Q: The target is a VRR-NUC domain-containing protein from Xenorhabdus: MARTPESKVKEQVDSLLAHVGAYVLTPTTGGFGRSGHADKICCVPDKQGGQGSFLAVEVKAGKNKPTALQCRRLLSALNAGAYAAVVNETNLSVFQTWLDTIHNGTLDGPRYLLPKGITLSVNTKVGR

The starting binder is a nanobody, numbered sequentially along its chain: EVQLVESGGGLVQAGGSLRLSCVASGITLEYYSLAWYRQPPGNERDWVATILLDYTGYADSVKGRFTVSRDNAKNTLYLQMNSLEPEDTATYYCWDDDDNIWGQGTLVTVSS

Backbone model:
């Protein structure tokens, strides 16, 4: 069975999440489900035993961008106090380091992570 | 080419306010992940604030005192700094995260 480029990134993301002991839910859409939610919904444990951190992860391959709906979902998570990431082949190592800082409680930076060269829009068909 | 130009720095007494501006050319700022960083004398650059679409985030040390905003019509990023403290003394940089482009910086000095 051939793996797609995106499924390869998803497997690597799963491995990194398991490494920090995250509780991971991989949402599926069966019949009546909603589209646009993140590929992974996670709770990242605090290494010191404190409260875990909610993390939404959207996985992409190559230069593919989140859809407008996916962007709105990620922003909604951020505005609710969550962490959010878009991960592709180019930022897996950065994602690993960023994830470790969340787990260790040492993050000094934004609660989101994007691959370089990926811009976001909540509007469809933005002329840019 | 992308260029970011900061302005608005200067000398201010503790408790005072300043507004920094970052004018961009070569990009439409609305869609970009943008941030302010600062480099205190003799120290590393520290994250200050970020803006992504309608989301804003702040370092704990500035939360409640600083406000990041964007004027899309002027293609300008702002940092409103209130209740300034001597520890806020630094060169302030705007940063285009998407392109990894920095401005040249603007110096803020807060006297006690």
């Amino acid at each position: 069975m051939a793996r797609t480029p995106e499924s390869k990134v998803k497997e690597q993301v799963d491995s990194l999440l398991a490494h920090v002991g995250a509780y991971v839910l991989t949402p599926t859409t069966g019949g009546f489900g909603r589209s646009g939610h993140a590929d992974k919904i996670c709770c990242v444990p605090d290494k010191q035993g404190g409260q875990g951190s909610f993390l939404a992860v959207e996985v992409k391959a190559g230069k593919n961008k989140p859809t407008a709906l996916q962007c709105r979902r990620l922003l909604s998570a951020l505005n609710a106090g969550a962490y959010a990431a878009v991960v592709n082949e180019t930022n897996l190592s950065v994602f690993q380091t960023w994830l470790d800082t969340i787990h260790n409680g040492t993050l000094d930076g934004p609660r989101y992570l994007l691959p370089k060269g990926i811009t976001l829009s909540v509007n469809t068909k933005v002329g840019r | 080419e992308v260029q970011l130009v900061e302005s608005g720095g200067g000398l201010v007494q503790a408790g005072g306010s300043l507004r920094l501006s970052c004018v961009a050319s070569g990009i439409t700022l609305e869609y970009y992940s943008l941030a302010w960083y600062r480099q205190p004398p003799g120290n590393e650059r520290d994250w200050v604030a970020t803006i992504l679409l309608d989301y804003t985030g702040y370092a704990d040390s500035v939360k409640g005192r600083f406000t990041v905003s964007r004027d899309n019509a002027k293609n300008t990023l702002y940092l409103q700094m209130n209740s300034l403290e001597p520890e806020d003394t630094a060169t302030y940089y705007c940063w285009d995260d998407d392109d990894n482009i920095w401005g040249q910086g603007t110096l803020v000095t807060v006297s006690s």

Where do they meet?

A: Mostly along the target's loop from D108 to V122, beside its helical L75, L78 and N79. The binder's CDR2 covers a hydrophobic patch around target Y112 and L120, with CDR1 and CDR3 alongside. All structures and outcomes here are computed, with no affinity measurements behind them.

Q: Each step changes the baseline, the best binder so far. If D98G goes in, is the complex more or less stable?

A: More stable, by prediction, so D98G stays. Glycine keeps the backbone hydrogen bond to target G117, and binder Y31 gains a backbone-to-backbone bond with target L120. Removing the side chain may let the loops settle differently.

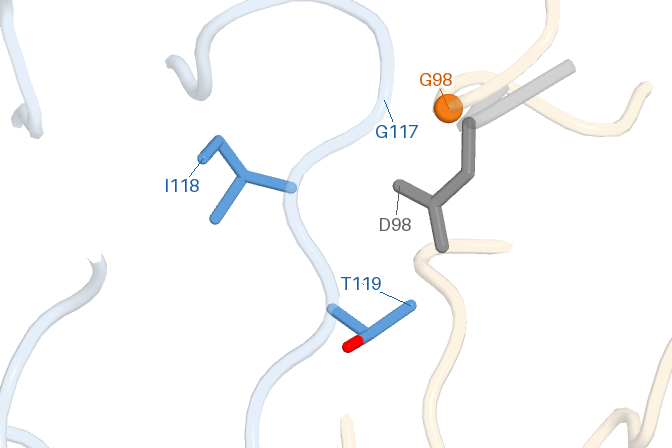
D98G beside target G117, I118 and T119, with the old side chain gray, the new residue orange and target residues blue. Each close-up shows one of several predicted models, with close polar atoms joined by dashes; only those that persist from model to model count as bonds in the text.

Q: Does the G57Q variant bind more tightly than that baseline?

A: Yes, it is predicted to, and the change is kept. Glycine has no steady contact, whereas glutamine lies against target P110 and R111 and hydrogen-bonds to the backbone of G109 and R111. A neutral amide suits exposed backbone because it can both donate and accept.

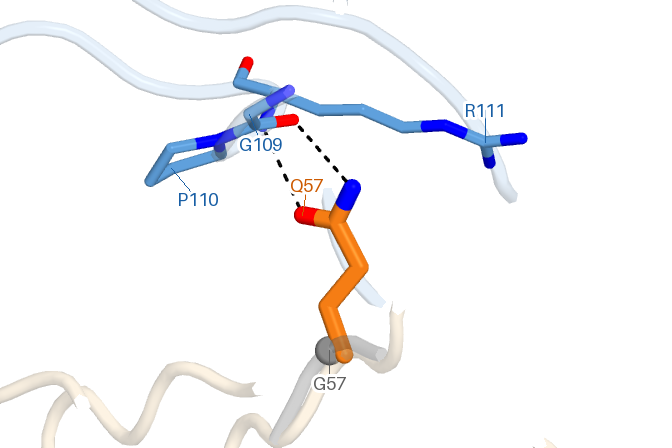
G57Q with target G109, P110 and R111.

Q: Should I expect S33G to boost binding?

A: No, expect no change, so the baseline stands. Serine touches and hydrogen-bonds to target Y112, which glycine only grazes. That bond apparently adds little overall.

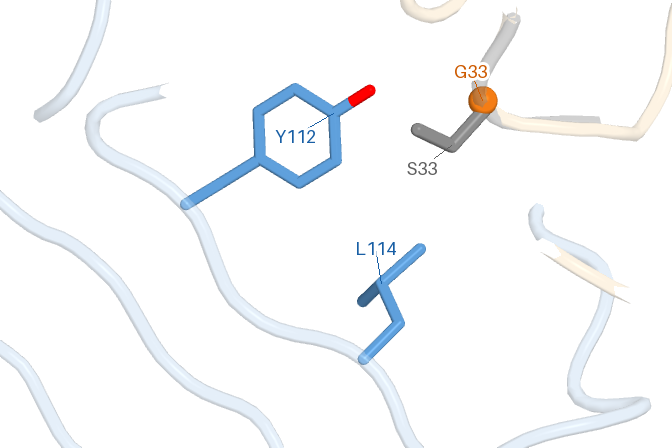
S33G near target Y112 and L114.

Q: With Y31H/D97H/G98N, is the complex more or less stable?

A: More stable in the model, and all three carry forward. Binder H31 gives up tyrosine's contacts with target S121 and G127 but adds a hydrogen bond to the L120 backbone. Binder D97, initially salt-bridged to target K116, has no steady partner by now; H97 rests on target L114 and bonds to its backbone. Binder N98 keeps the bond to target G117 and adds one to the I118 backbone. Each offers a polar side chain to the target's main chain, though none can be credited alone.

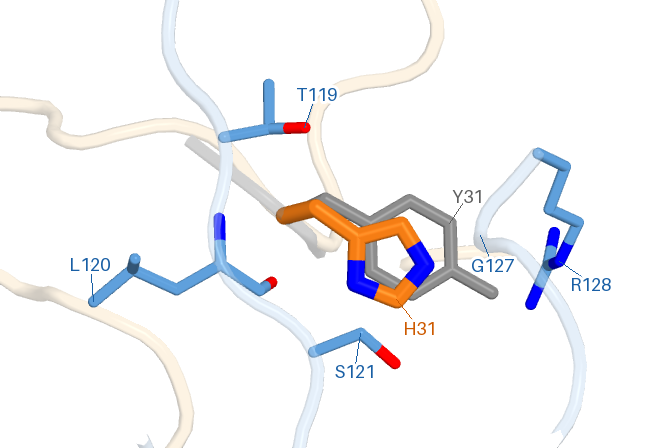
Y31H with target T119, L120, S121, G127 and R128.

Q: Does T50Y/Y55M bind more tightly than the new baseline?

A: No; predicted binding is far weaker. Binder Y50 touches target P110 and Y112 as threonine does, while M55 keeps target L78 but loses Y112. The backbone pairing of binder H31 with target L120 also goes. Crowding at 50 or the missing ring at 55 could be responsible.

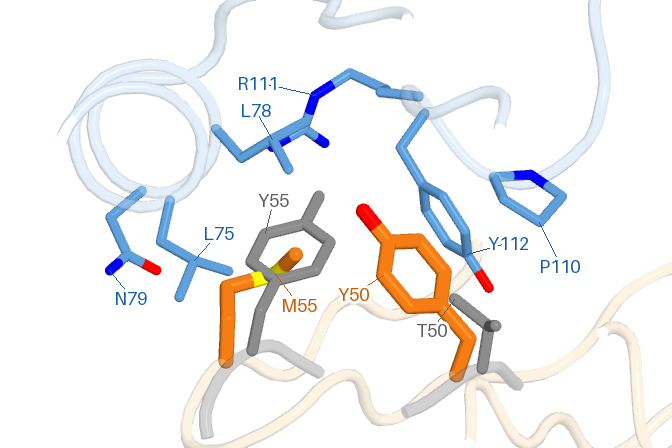
T50Y/Y55M among target L78, P110, R111 and Y112.

Q: Is T28D likely to boost binding?

A: No, expect about the same. Threonine only brushes target R128, and aspartate forms no lasting contact, so opposite charges yield no steady salt bridge here.

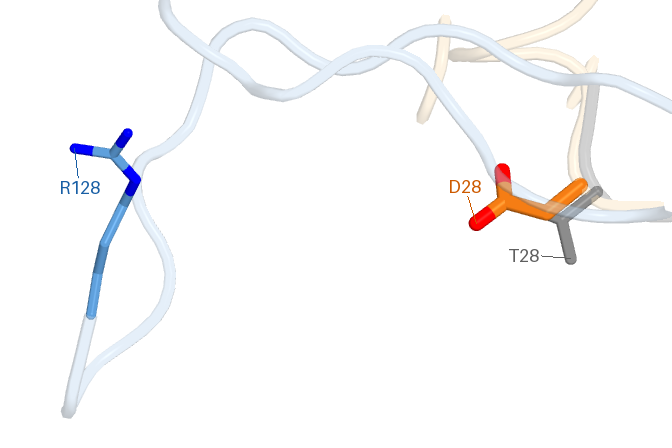
T28D and target R128.

Q: Would N100D make the complex more or less stable?

A: About equally stable, as computed. Asparagine has no regular partner, and aspartate comes to lie against target K116. Water may screen their attraction, and the change is not kept.

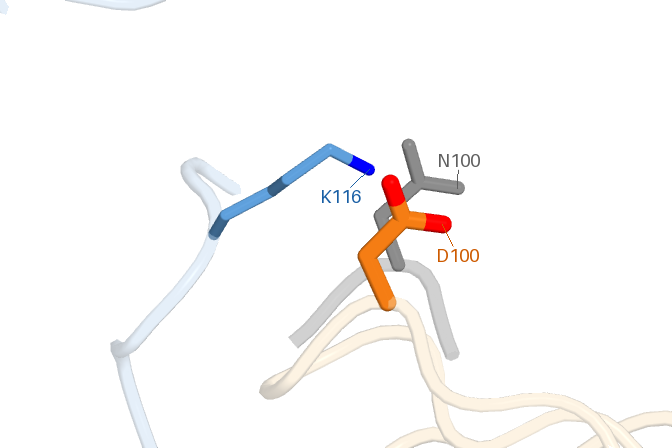
N100D and target K116.

Q: Does L34M/I51F/N98W tighten binding?

A: No; modelled binding is much weaker. Binder W98 lies on target I118 and T119 but loses asparagine's hydrogen bonds, and binder H31 loses its hold on target T119 and L120. The other two changes give up only faint contact with target Y112, though they might disturb the nanobody's own packing. Trading backbone bonds for bulk is a plausible cause, but is not isolated.

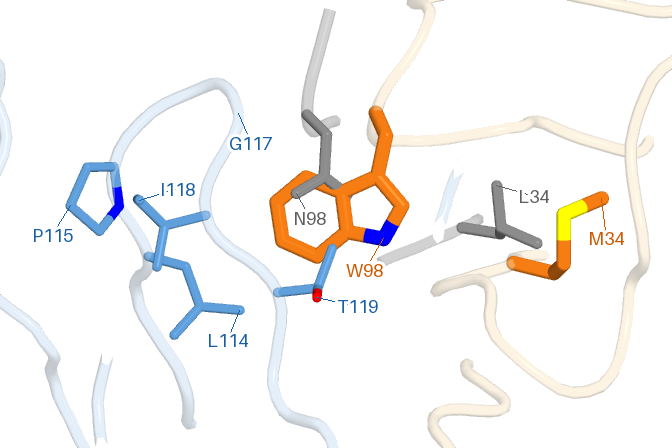
N98W and L34M with target L114, G117, I118 and T119.

Q: Should I expect a boost from Y55A?

A: No, expect a decline. Tyrosine spans target L78 and Y112, while alanine reaches only L78. Nearby, binder Q57 loses its bond to target G109 and its contact with P110. The ring seems to bridge helix and loop, and may steady its neighbor.

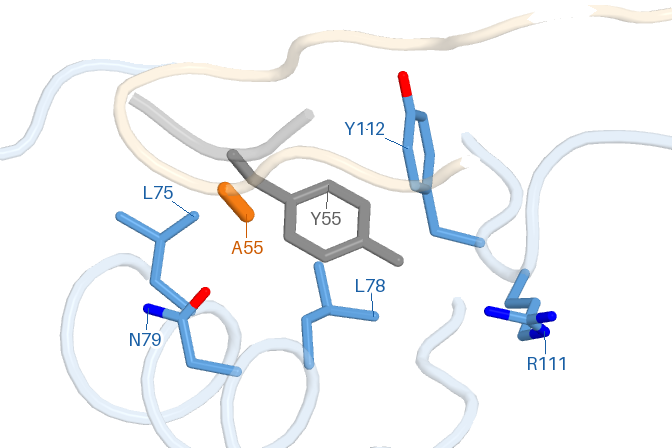
Y55A with target L78, N79, R111 and Y112.

Q: If L53F goes in, does stability rise or fall?

A: Predicted stability is about level, so leucine stays. Phenylalanine retains the contacts with target L75 and L120 and extends to S121 and V122. The patch accepts a flat hydrophobic ring, but touching more residues brings no evident gain.

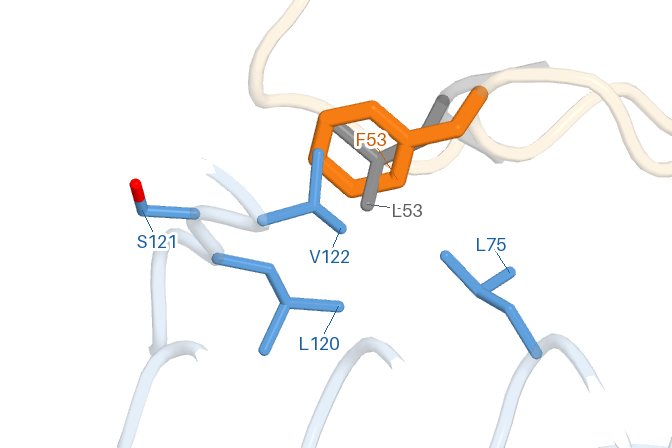
L53F with target L75, L120, S121 and V122.

Q: Does L52A/L53V bind more tightly than the baseline?

A: No; it is predicted to bind far more weakly. The two leucines together cover target L75, Y112, L114 and L120. The variant cannot be placed reliably, so its contacts are unknown, but shortening both side chains probably leaves that greasy patch poorly filled.

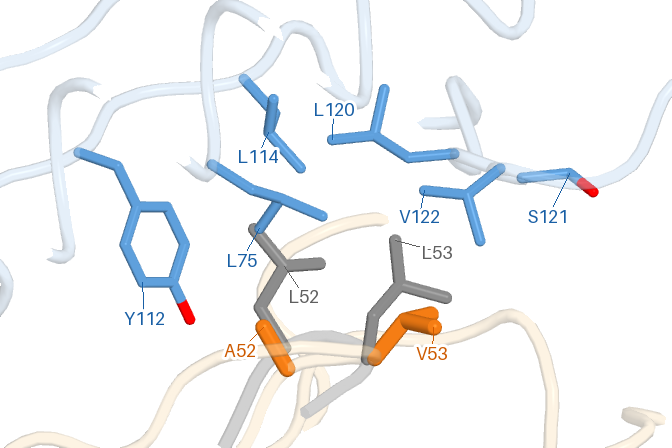
L52A/L53V laid onto the earlier design's pose, near target L75, Y112, L114 and L120.

Q: Should Y32H/S33G boost binding?

A: Yes, a boost is predicted, and the pair joins the baseline. The local contacts don't explain it: binder H32 has less contact with target T119 than tyrosine, and G33 loses the bond to target Y112. Farther off, binder W47 gains packing and a backbone hydrogen bond with target D108, suggesting a shift in seating, although binder D46 also nears that like charge. S33G alone is neutral on an earlier baseline, so the gain may need H32, the combination or the intervening changes.

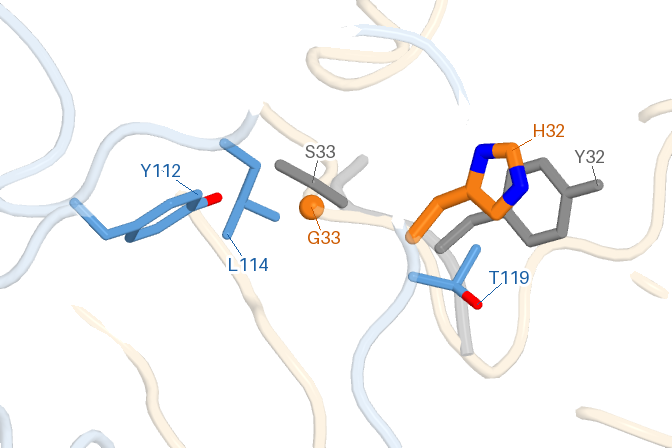
Y32H/S33G with target Y112, L114 and T119.

Q: Is the complex more or less stable with L53I?

A: Far less stable, by prediction. Isoleucine leaves target L75 and L120 for V122, and binder H31 loses its hydrogen bonds to target L120. Isoleucine matches leucine in size but branches closer to the backbone, so shape is the likely problem.

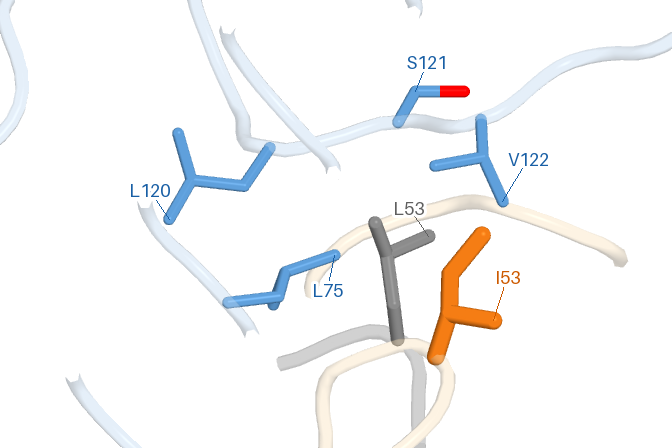
L53I beside target L75, L120 and V122.

Q: Does the L53Y variant bind more tightly?

A: No; computed binding is weaker. Tyrosine keeps target L75 and L120, adds V122 and bonds to the L120 backbone, while binder H31 loses its own bonds there. Since phenylalanine is tolerated, the hydroxyl may be competing with H31.

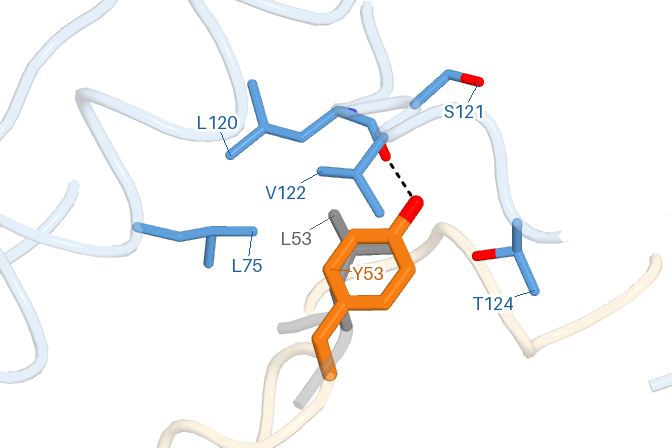
L53Y with target L75, L120, V122 and T124.

Q: Can I expect D99Y to boost binding?

A: No, expect no real change. Aspartate skims target K116 and G117, and tyrosine settles against G117, which probably offers a ring little surface to bury.

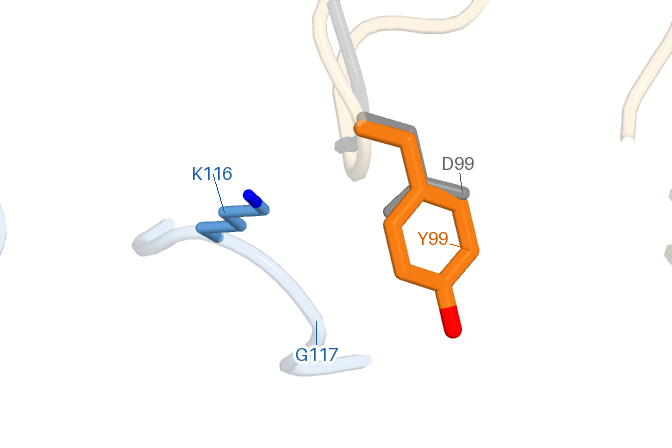
D99Y by target K116 and G117.

Q: What does L52Y do to the stability of the complex?

A: It lowers it sharply in the model. Leucine sits among target L75, Y112 and L120; tyrosine exchanges L75 for L114 and bonds to the L120 backbone. Binder H31 again loses its bonds there, so a new hydrogen bond seems to come at the expense of a better arrangement.

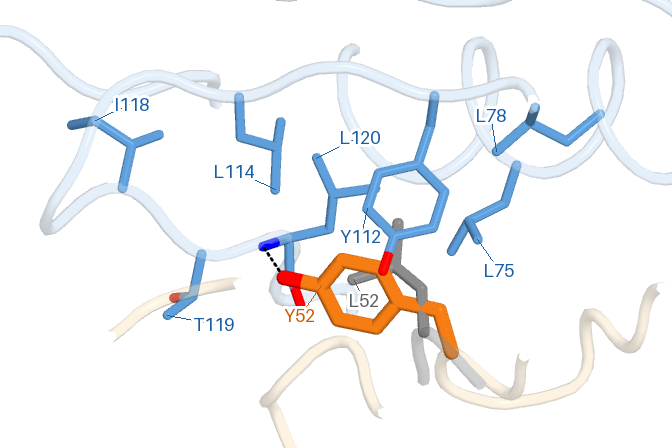
L52Y among target L75, Y112, L114 and L120.

Q: Does D99N bind more tightly than the baseline?

A: No, predicted binding is essentially unchanged. Like aspartate, asparagine hardly reaches target K116, so the charge here appears dispensable.

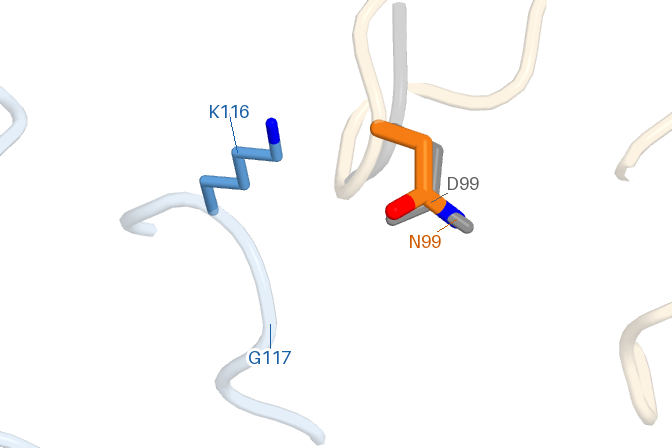
D99N by target K116 and G117.

Q: Should I expect Q57R to boost binding?

A: No, expect a decline. Arginine keeps the bond to target G109 but loses the P110 contact and the bond to the R111 backbone. It also puts a positive charge beside target R111, which probably repels it.

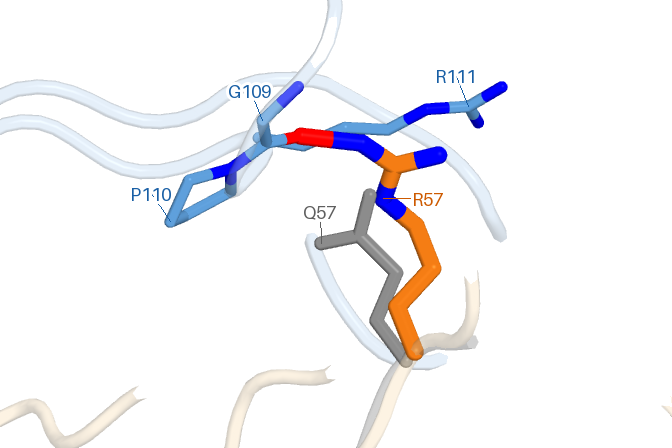
Q57R with target G109, P110 and R111.

Q: If H97K goes in, is the complex more or less stable?

A: Much less stable, as predicted. Histidine lies along target Y112, L113 and L114 and bonds to the L114 backbone. No dependable pose emerges with lysine; presumably a flexible, charged chain cannot replace that compact ring.

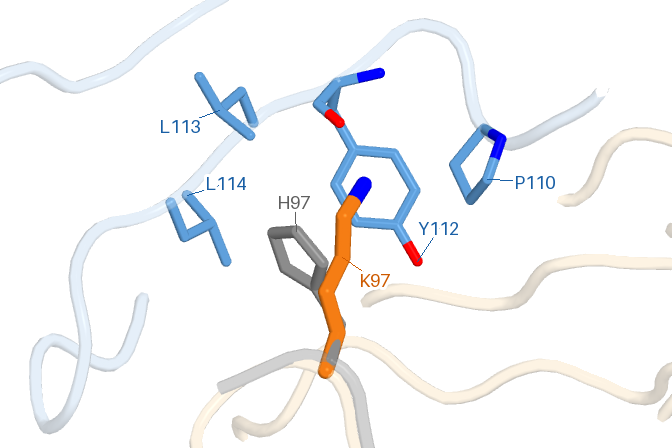
H97K laid onto the earlier design's pose, near target Y112, L113 and L114.

Q: Which design comes out best overall?

A: The one carrying Y31H/Y32H/S33G/G57Q/D97H/D98N, with a confidently modelled interface and far better predicted binding than the start: EVQLVESGGGLVQAGGSLRLSCVASGITLEHHGLAWYRQPPGNERDWVATILLDYTQYADSVKGRFTVSRDNAKNTLYLQMNSLEPEDTATYYCWDHNDNIWGQGTLVTVSS

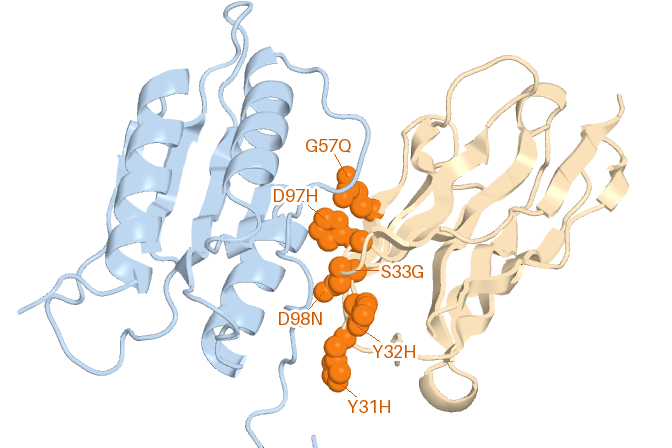
The final complex, with the target pale blue, the binder pale orange and side chains that differ from the start as orange spheres.

Q: So what does this target want from a binder?

A: The predictions favor a hydrophobic center flanked by hydrogen bonds to the target's loop backbone. In the center, they favor binder leucine at 52, leucine or phenylalanine at 53 and tyrosine at 55, covering target L75, L78, Y112 and L120, with binder W47 and T50 against target P110. Around it they favor polar side chains: binder Q57 for target G109 and R111, H97 for target L114, N98 for target I118 and H31 for target L120. Binder H32 and G33 are favored as a pair, while the changes tried at 28, 99 and 100 matter little.

They disfavor shrinking both leucines, tyrosine at 52 or 53, isoleucine at 53, losing the ring at 55, and long positive side chains at 57 or 97. The backbone pairing of binder H31 with target L120 looks especially worth protecting, since every variant that loses it is predicted to bind more weakly.